# Tuning an antibody Fv against a penicillin-binding protein domain

The starting design is an antibody Fv with no reliably predicted position on its target, the transpeptidase domain-containing penicillin-binding protein from Holdemanella biformis (the sequence may cover just one domain). All structures and outcomes here are computed, and none has been tested experimentally.

Target: MQSSLKISSVEQVELLENLYRNNFNFTPANIHAVKNSIHLTASENGEFYGKTGTGRVNGQDINGWFIGFIESQNNTYFFSTNIQSEQRATGSKASDIALSILSDLNIWK

Starting design: VH: QVQLQESGAELMKPGASVKLSCKTSGYTFTDYNIEWLKQRPGHGLEWVGEINPKNGKTKYNEKFKGRATFTADTSSNMAYMQLSSLTTEDSAIYYCARGLGKFSGVLAYWGQGTSVTVSS VL: DIVMTQSPSSLSVSAGEKVTLSCKSSQSLYEGVVLLIPHAWYQQKPGQAPKLLIYGTSNRASGVPDRFTGSGSGTDFTLTISSVQAEDLAVYYCQNHIGNRITFGAGTKLELK

Computed backbone of the complex, before any changes:
């Protein structure tokens, strides 16, 4: 379980990259539908896509994750953030961490 | 059609300053950053930094911070790099380049390079 | 902070041979965030400016022959030339590009024997 969570974060983002490069194995119309469903926002940097999640065990939020990608004009950056704690590890917290780092690297905003 | 034309070769003495120019054409100058790069013989390519001509914001590789200064003149579509306190290690070819996209670090368009030689 | 390691440093081949150039970066993790950073490849012939060949790890730039193929994921990237031609003799650089930093590998020199 623990090694699967660590490997899962890296494996998940690499899987997302592979799906993206194969156009999610969808028709052009279905690609637009999938991308719209995970689209979060836009800026001068491009289009931001992603999904958060929170894992609960015994009523406690012990796992927060945020995975996604940013389409800039000629680059696509793929990212994954996973946090684990005995409590208060939410997808919202994972997204805050990811956005802070992406901003520091001038990839987003 | 996109073109970057750099200034001619410079022969300099240690301690001096040099100002290199990059004239652009074939696109909207203020829509893309200008990247500056250094290439010493046998040492490959090294990023010096960039300027956004629209707002004048700059970023510098820490190795050059304090010695390199970028400016841009939107009325003439010219970008400039000034390098101060020259040493023989500054002898190199310097390139200006533009990204393929507006916020892209993928350098699709390059000037021809300016040779700077620093010798005593 | 990213180190780009290219191998081999030089390579001597006959025309028509297939060659594979390797580029490895030192990191894909930034303070708890796994980040996949796209790579680019440039060709530089003597006396010329670098020319973009591949961007986004696997996309050929305009006008680049289809014998040039980029691939990779994570920190391991390759440029493959399926059948080397005389005009392909050059130094090849890989590049990592984050919005606030551009880093190049040391280059691979391709020579024709």

H: and L: mark the binder's heavy and light chains, and residues without a prefix belong to the target. Numbering runs sequentially along each chain, not by an antibody scheme.

## 1. L:Y30R/G99R

Placing arginines in CDR-L1 and CDR-L3 is predicted to be tolerated, leaving the ranking about the same. Neither version settles on the target, so there are no dependable contacts to compare. The start remains the running best.

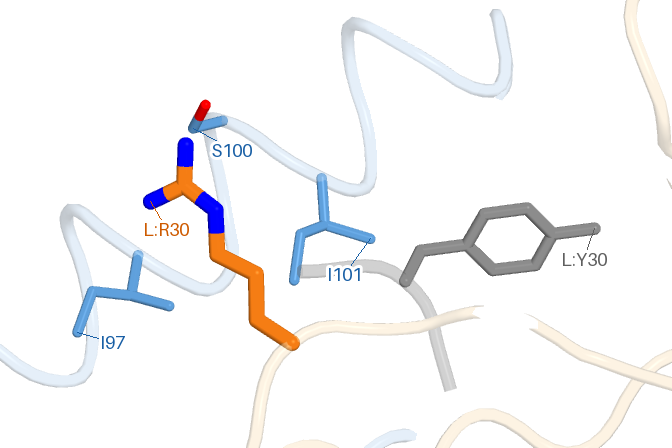
L:Y30R near Ile97, Ser100 and Ile101, with the old binder laid onto the new pose; close-ups show the old side chain in gray, the new in orange and target residues in blue. Here and below, any dashes link polar atoms that lie close in one sampled model; a bond that most other predictions lack is treated as absent in the text.

## 2. H:F103K, L:L36Y

This design ranks worse. It trades a CDR-H3 aromatic ring for a positive charge and puts a bulkier side chain in CDR-L1. With placement still uncertain, contacts cannot explain the drop, and both changes are discarded.

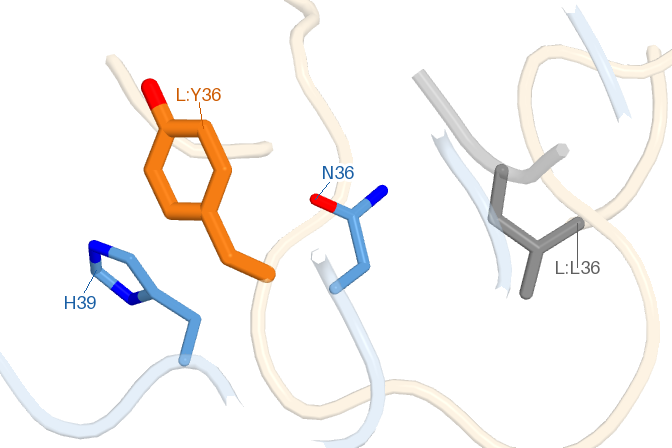
L:L36Y near Asn36 and His39, with the old binder superimposed on the new pose.

## 3. H:G101Y, L:T57S

Predicted affinity decreases with this pair. Tyrosine replaces a flexible glycine in CDR-H3, while CDR-L2 loses a methyl group. No convincing binding mode emerges to show which matters, and the start stays in place.

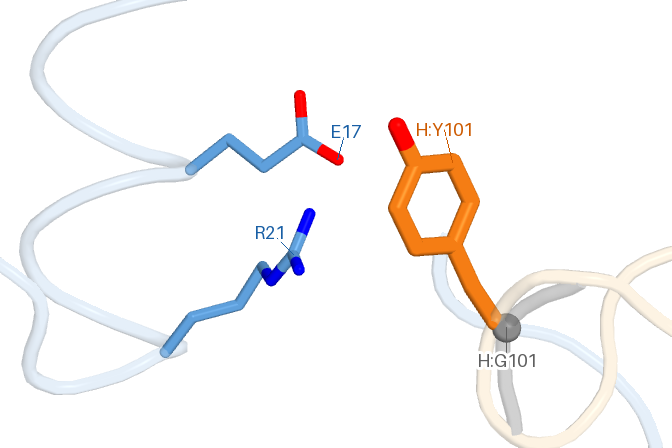
H:G101Y near Glu17 and Arg21, with the old binder laid onto the new pose.

## 4. H:K102Y/S104D, L:L36S/G56N

Together, these changes are predicted to be damaging. They make CDR-H3 more negative and add polar side chains to CDR-L1 and CDR-L2. The Fv still finds no definite site, so the cause is unclear, and none is kept.

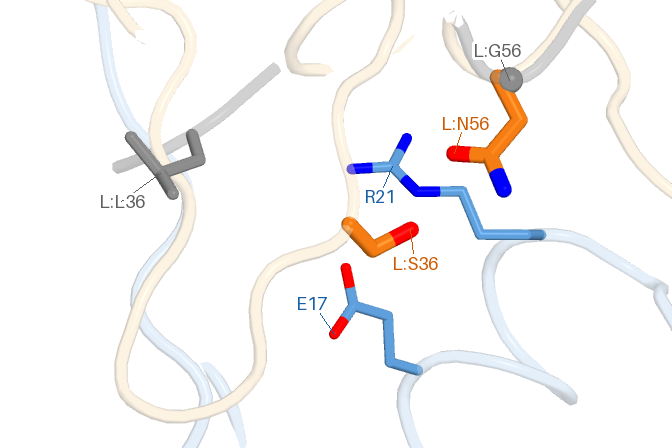
L:L36S/G56N near Glu17 and Arg21, with the old binder overlaid on the new pose.

## 5. H:G99N, L:Y30F/L36I/H97D

This design ranks far better and becomes the running best. The Fv, previously unplaced, now has a well-defined interface.

In CDR-L1, L:Ile36 rests against Val13, Glu14 and Glu17 of a helix and Phe78 of a strand, and its backbone hydrogen-bonds to that of Phe78. Beta-branched residues favor an extended chain, which may help the loop pair with the strand. L:Phe30, lacking tyrosine's hydroxyl, suits the nonpolar helix residues it meets, Ile101 and Leu105.

In CDR-L3, L:Asp97 hydrogen-bonds to Asn75 and, through its backbone, to Tyr77. H:Asn99 in CDR-H3 makes no lasting target contact. The changes arrive together, so none can be credited alone.

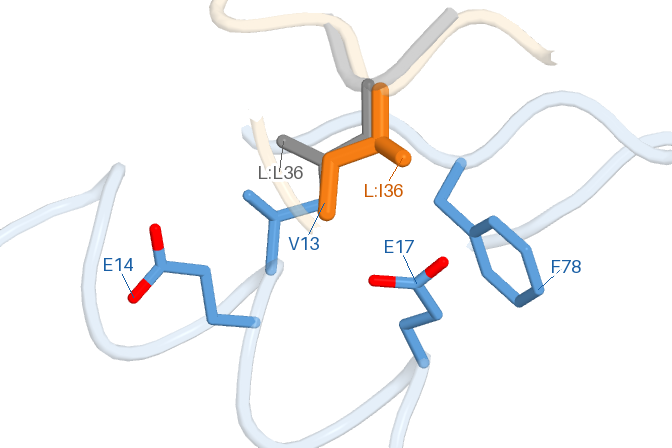
L:L36I with Val13, Glu14, Glu17 and Phe78.

## 6. L:V33W/L35V

Predicted affinity decreases sharply with these CDR-L1 changes, and the defined pose is lost. In the running best, L:Val33 nestles among Thr81, Ile97, Ala98 and Ile101, while L:Leu35 lies against Phe79. Tryptophan may be too large for the first space, and valine too short for the second. Neither is carried forward.

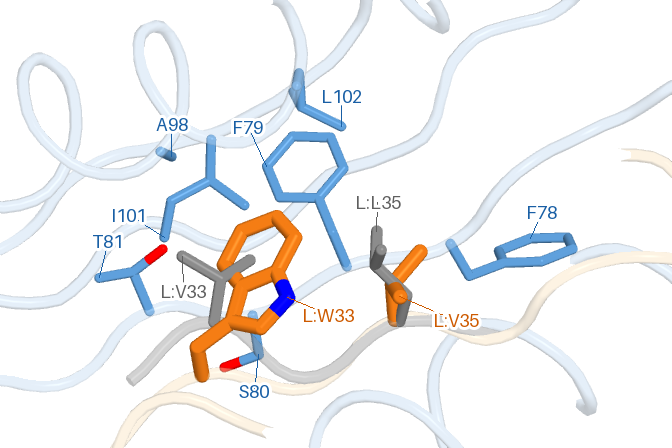
L:V33W/L35V with Phe78, Phe79, Ser80, Thr81, Ala98, Ile101 and Leu102.

## 7. H:L100F, L:V33M/P38L/I98L

The combination ranks far worse and is dropped. At L:33, methionine reaches Phe79 and Leu102 but gives up valine's contacts with Thr81 and Ile97. L:Leu38 keeps Asn75 and Thr76 but loses proline's contact with Tyr77. H:Phe100 meets Asn74 just as leucine does, and L:Leu98 grazes Tyr77 and Ile107 instead of Leu105.

Elsewhere, L:Glu31 leaves Ile101, L:Leu35 leaves Phe79, and L:Asp97 loses its backbone bond to Tyr77. A plausible reading is that the longer side chain at L:33, or the loss of proline's rigidity, unseats CDR-L1.

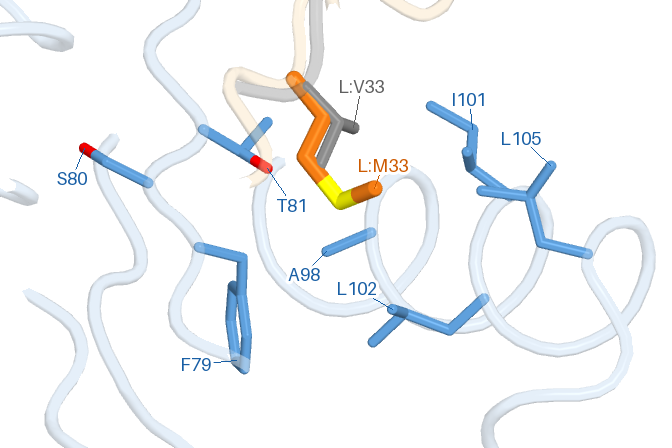
L:V33M with Phe79, Ser80, Thr81, Ala98, Ile101, Leu102 and Leu105.

## 8. H:K59S, L:I37R/N59Y/D97F

These changes are predicted to be severely damaging, and the Fv no longer docks consistently. Arginine brings a long, charged side chain to where L:Ile37 lies on Tyr77. Phenylalanine cannot reproduce the side-chain hydrogen bond from L:Asp97 to Asn75. Those seem the likelier causes, since L:Asn59 in CDR-L2 only brushes Asn74 and H:Lys59 in CDR-H2 has no consistent contact. The running best stands.

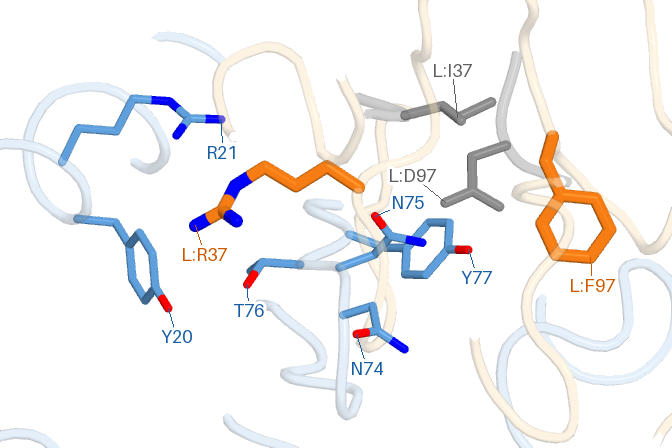
L:I37R/D97F laid onto the earlier design's pose, with Tyr20, Arg21, Asn74, Asn75, Thr76 and Tyr77.

## 9. H:G101F, L:V34P

This pair ranks far worse, loses the defined pose and is discarded. In the running best, L:Val34 touches Ser9 and Val10 and pairs its backbone with that of Ser80. Proline has no amide hydrogen and fits poorly within a strand, so it could disrupt that pairing. H:Gly101 only skims Asn74, though a phenylalanine there might also distort CDR-H3.

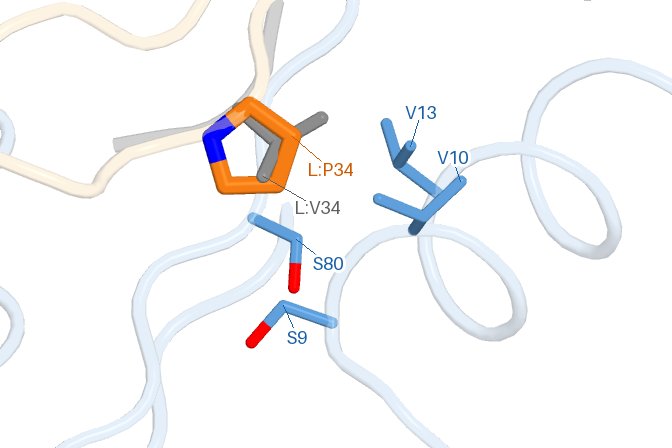
L:V34P with Ser9, Val10, Val13 and Ser80.

## 10. H:N33D, L:I98L

Predicted affinity increases, making this the running best. In CDR-L3, L:Ile98 only grazes Leu105, whereas leucine settles against Ile107, perhaps because it branches farther from the backbone. H:33 in CDR-H1 has no persistent target contact before or after, and L:Phe30 loses touch with Ile101.

L:I98L also appears in design 7, so it does not guarantee a gain, and an indirect contribution from H:Asp33 remains possible.

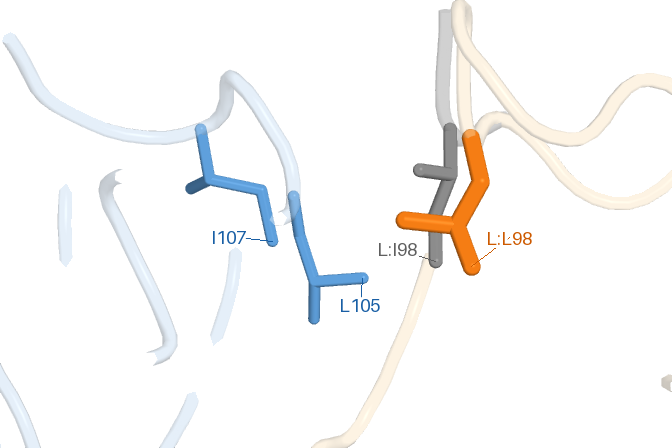
L:I98L with Leu105 and Ile107.

## 11. L:L35I/I37A

These CDR-L1 changes are predicted to be advantageous, and the design takes over as the running best. Where L:Leu35 presses on Phe79 and Ile107, isoleucine lightly touches Tyr77, Phe78, Phe79, Ile101, Leu102 and Leu105. L:Ala37 sits against Tyr77, which the larger isoleucine only brushes in design 10.

The smaller side chain may let the loop seat more closely, and the surrounding contacts do shift. L:Phe30 regains Ile101, L:Asn59 hydrogen-bonds to the Asn74 backbone, and the H:Lys102 backbone bonds to Asn106. In exchange, H:Leu100 loses its packing with Asn74, and L:Leu98 loosens against Ile107.

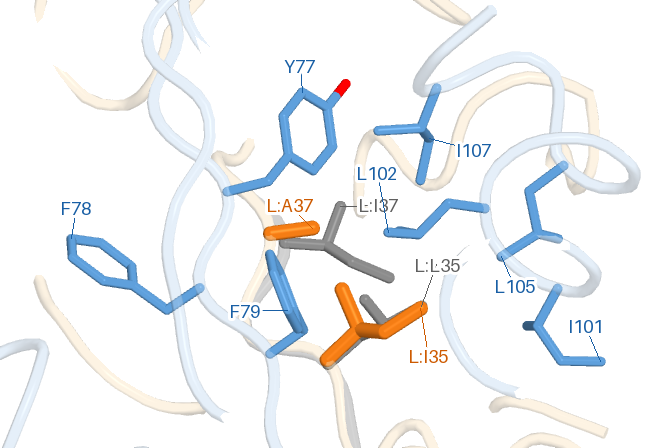
L:L35I/I37A with Tyr77, Phe78, Phe79, Ile101, Leu102, Leu105 and Ile107.

## 12. L:L98V/N100M

This CDR-L3 pair ranks worse and is not kept. Valine at L:98 brushes Leu105 and Ile107 much as leucine does. The clearer difference is at L:100, where asparagine hydrogen-bonds to the Asp104 backbone and also bonds backbone to backbone with Leu105. Methionine keeps only the packing against Leu105, suggesting that this helix end favors a polar partner.

The L:Asn59 bond to Asn74 and the L:Arg101 contact with Leu105 also disappear, while H:Leu100 picks up Asn74 and L:Ile35 picks up Ile107.

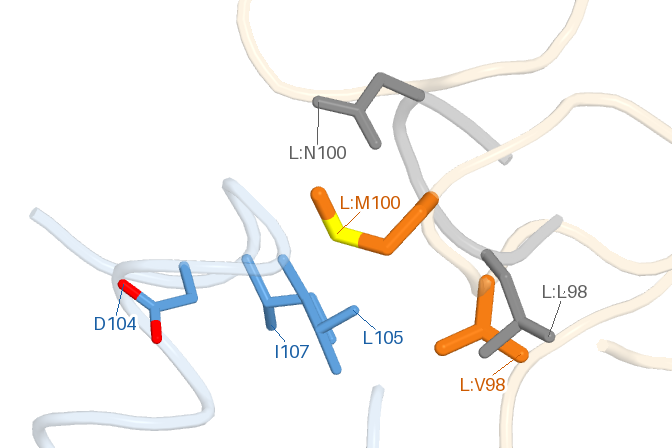
L:N100M/L98V with Asp104, Leu105 and Ile107, with the old binder laid onto the new pose.

## 13. L:A37L/G56A

Predicted affinity decreases steeply with these two enlargements, so both are dropped. Their own contacts hardly change: L:Leu37 still meets Tyr77, and L:Ala56 in CDR-L2 skims Asn74 and Asn75 as glycine does.

Farther away, H:Lys102 and H:Phe103 let go of Asn106, and L:Asn59 loses its bond to Asn74. New packing by H:Leu100, L:Ile35 and L:Leu98 does not compensate. The added bulk may shift the Fv, which would fit design 11 ranking better with alanine than design 10 with isoleucine at L:37.

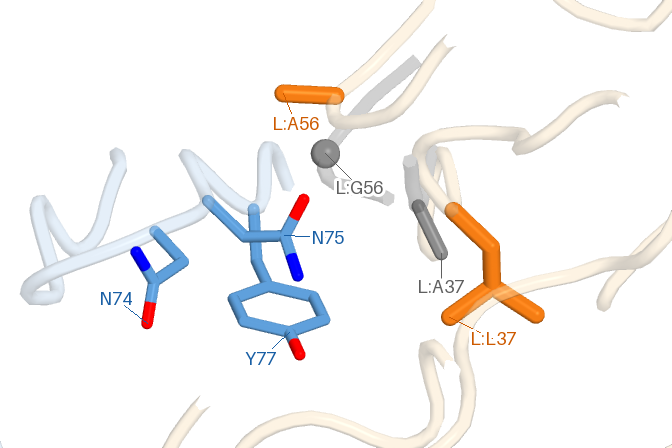
L:A37L/G56A with Asn74, Asn75 and Tyr77.

## 14. L:V34I/I35V/N59M/N100H

The set is predicted to be highly damaging, leaves no reliable pose and is discarded. It enlarges L:Val34, which fits against Ser9, Val10 and Val13, and shortens L:Ile35 within its nonpolar surroundings. It also replaces the asparagines that bond to the backbones of Asn74 and Asp104. Any of these could contribute, though valine at L:35 accompanies a lost pose in design 6 too.

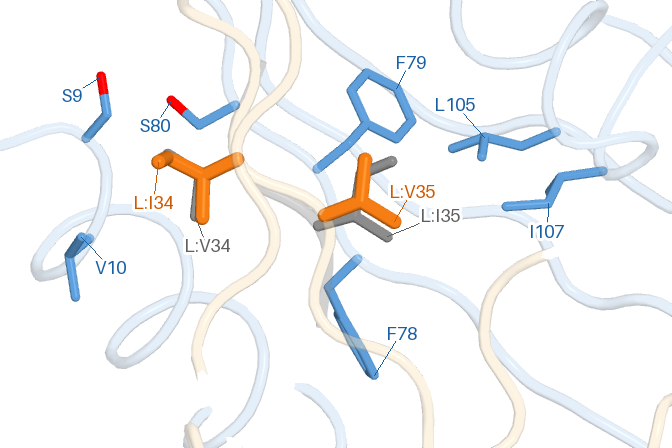
L:V34I/I35V with Ser9, Val10, Phe78, Phe79, Ser80, Leu105 and Ile107.

## What the predictions favor

Design 11 is the overall best. It carries H:N33D/G99N and L:Y30F/L35I/L36I/I37A/H97D/I98L, ranks far better than the start, and has a confidently predicted interface.

Final design: VH: QVQLQESGAELMKPGASVKLSCKTSGYTFTDYDIEWLKQRPGHGLEWVGEINPKNGKTKYNEKFKGRATFTADTSSNMAYMQLSSLTTEDSAIYYCARNLGKFSGVLAYWGQGTSVTVSS VL: DIVMTQSPSSLSVSAGEKVTLSCKSSQSLFEGVVIIAPHAWYQQKPGQAPKLLIYGTSNRASGVPDRFTGSGSGTDFTLTISSVQAEDLAVYYCQNDLGNRITFGAGTKLELK

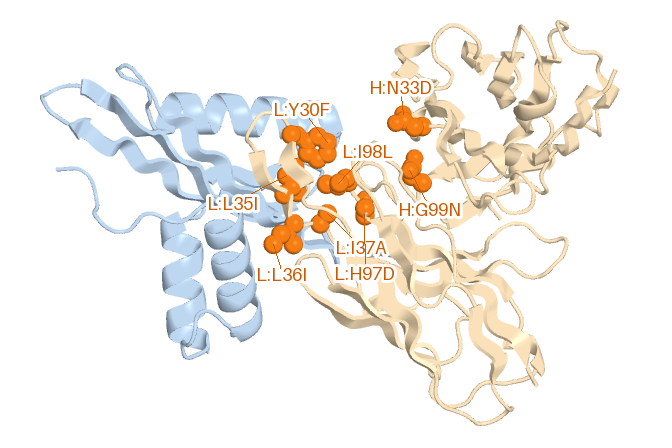
The whole final complex, with the target in pale blue, the binder in pale orange and side chains that differ from the start as orange spheres.

The predictions favor an extended CDR-L1 running along the target's strand, with backbone hydrogen bonds from L:Gly32 to Thr81, L:Val34 to Ser80 and L:Ile36 to Phe78. Its side chains are best nonpolar and closely sized: valine at L:33 and L:34, isoleucine at L:35 and L:36, and a small alanine followed by proline against Tyr77. L:Phe30 covers Ile101 and Leu105.

Around that core, the models favor short polar side chains: L:Asp97 bonding to Tyr77, L:Asn59 to the Asn74 backbone and L:Asn100 to the Asp104 backbone. CDR-H3 adds a salt bridge from H:Lys102 to Glu44, while H:Phe103 lies against Glu44, Asn45, Asn106 and Lys109.

Since every design combines changes, the cautions are inferences. The predictions argue against extra bulk at L:33 or L:37, proline at L:34, valine at L:35, and replacing the hydrogen-bonding side chains at L:59, L:97 and L:100 with larger, less polar ones.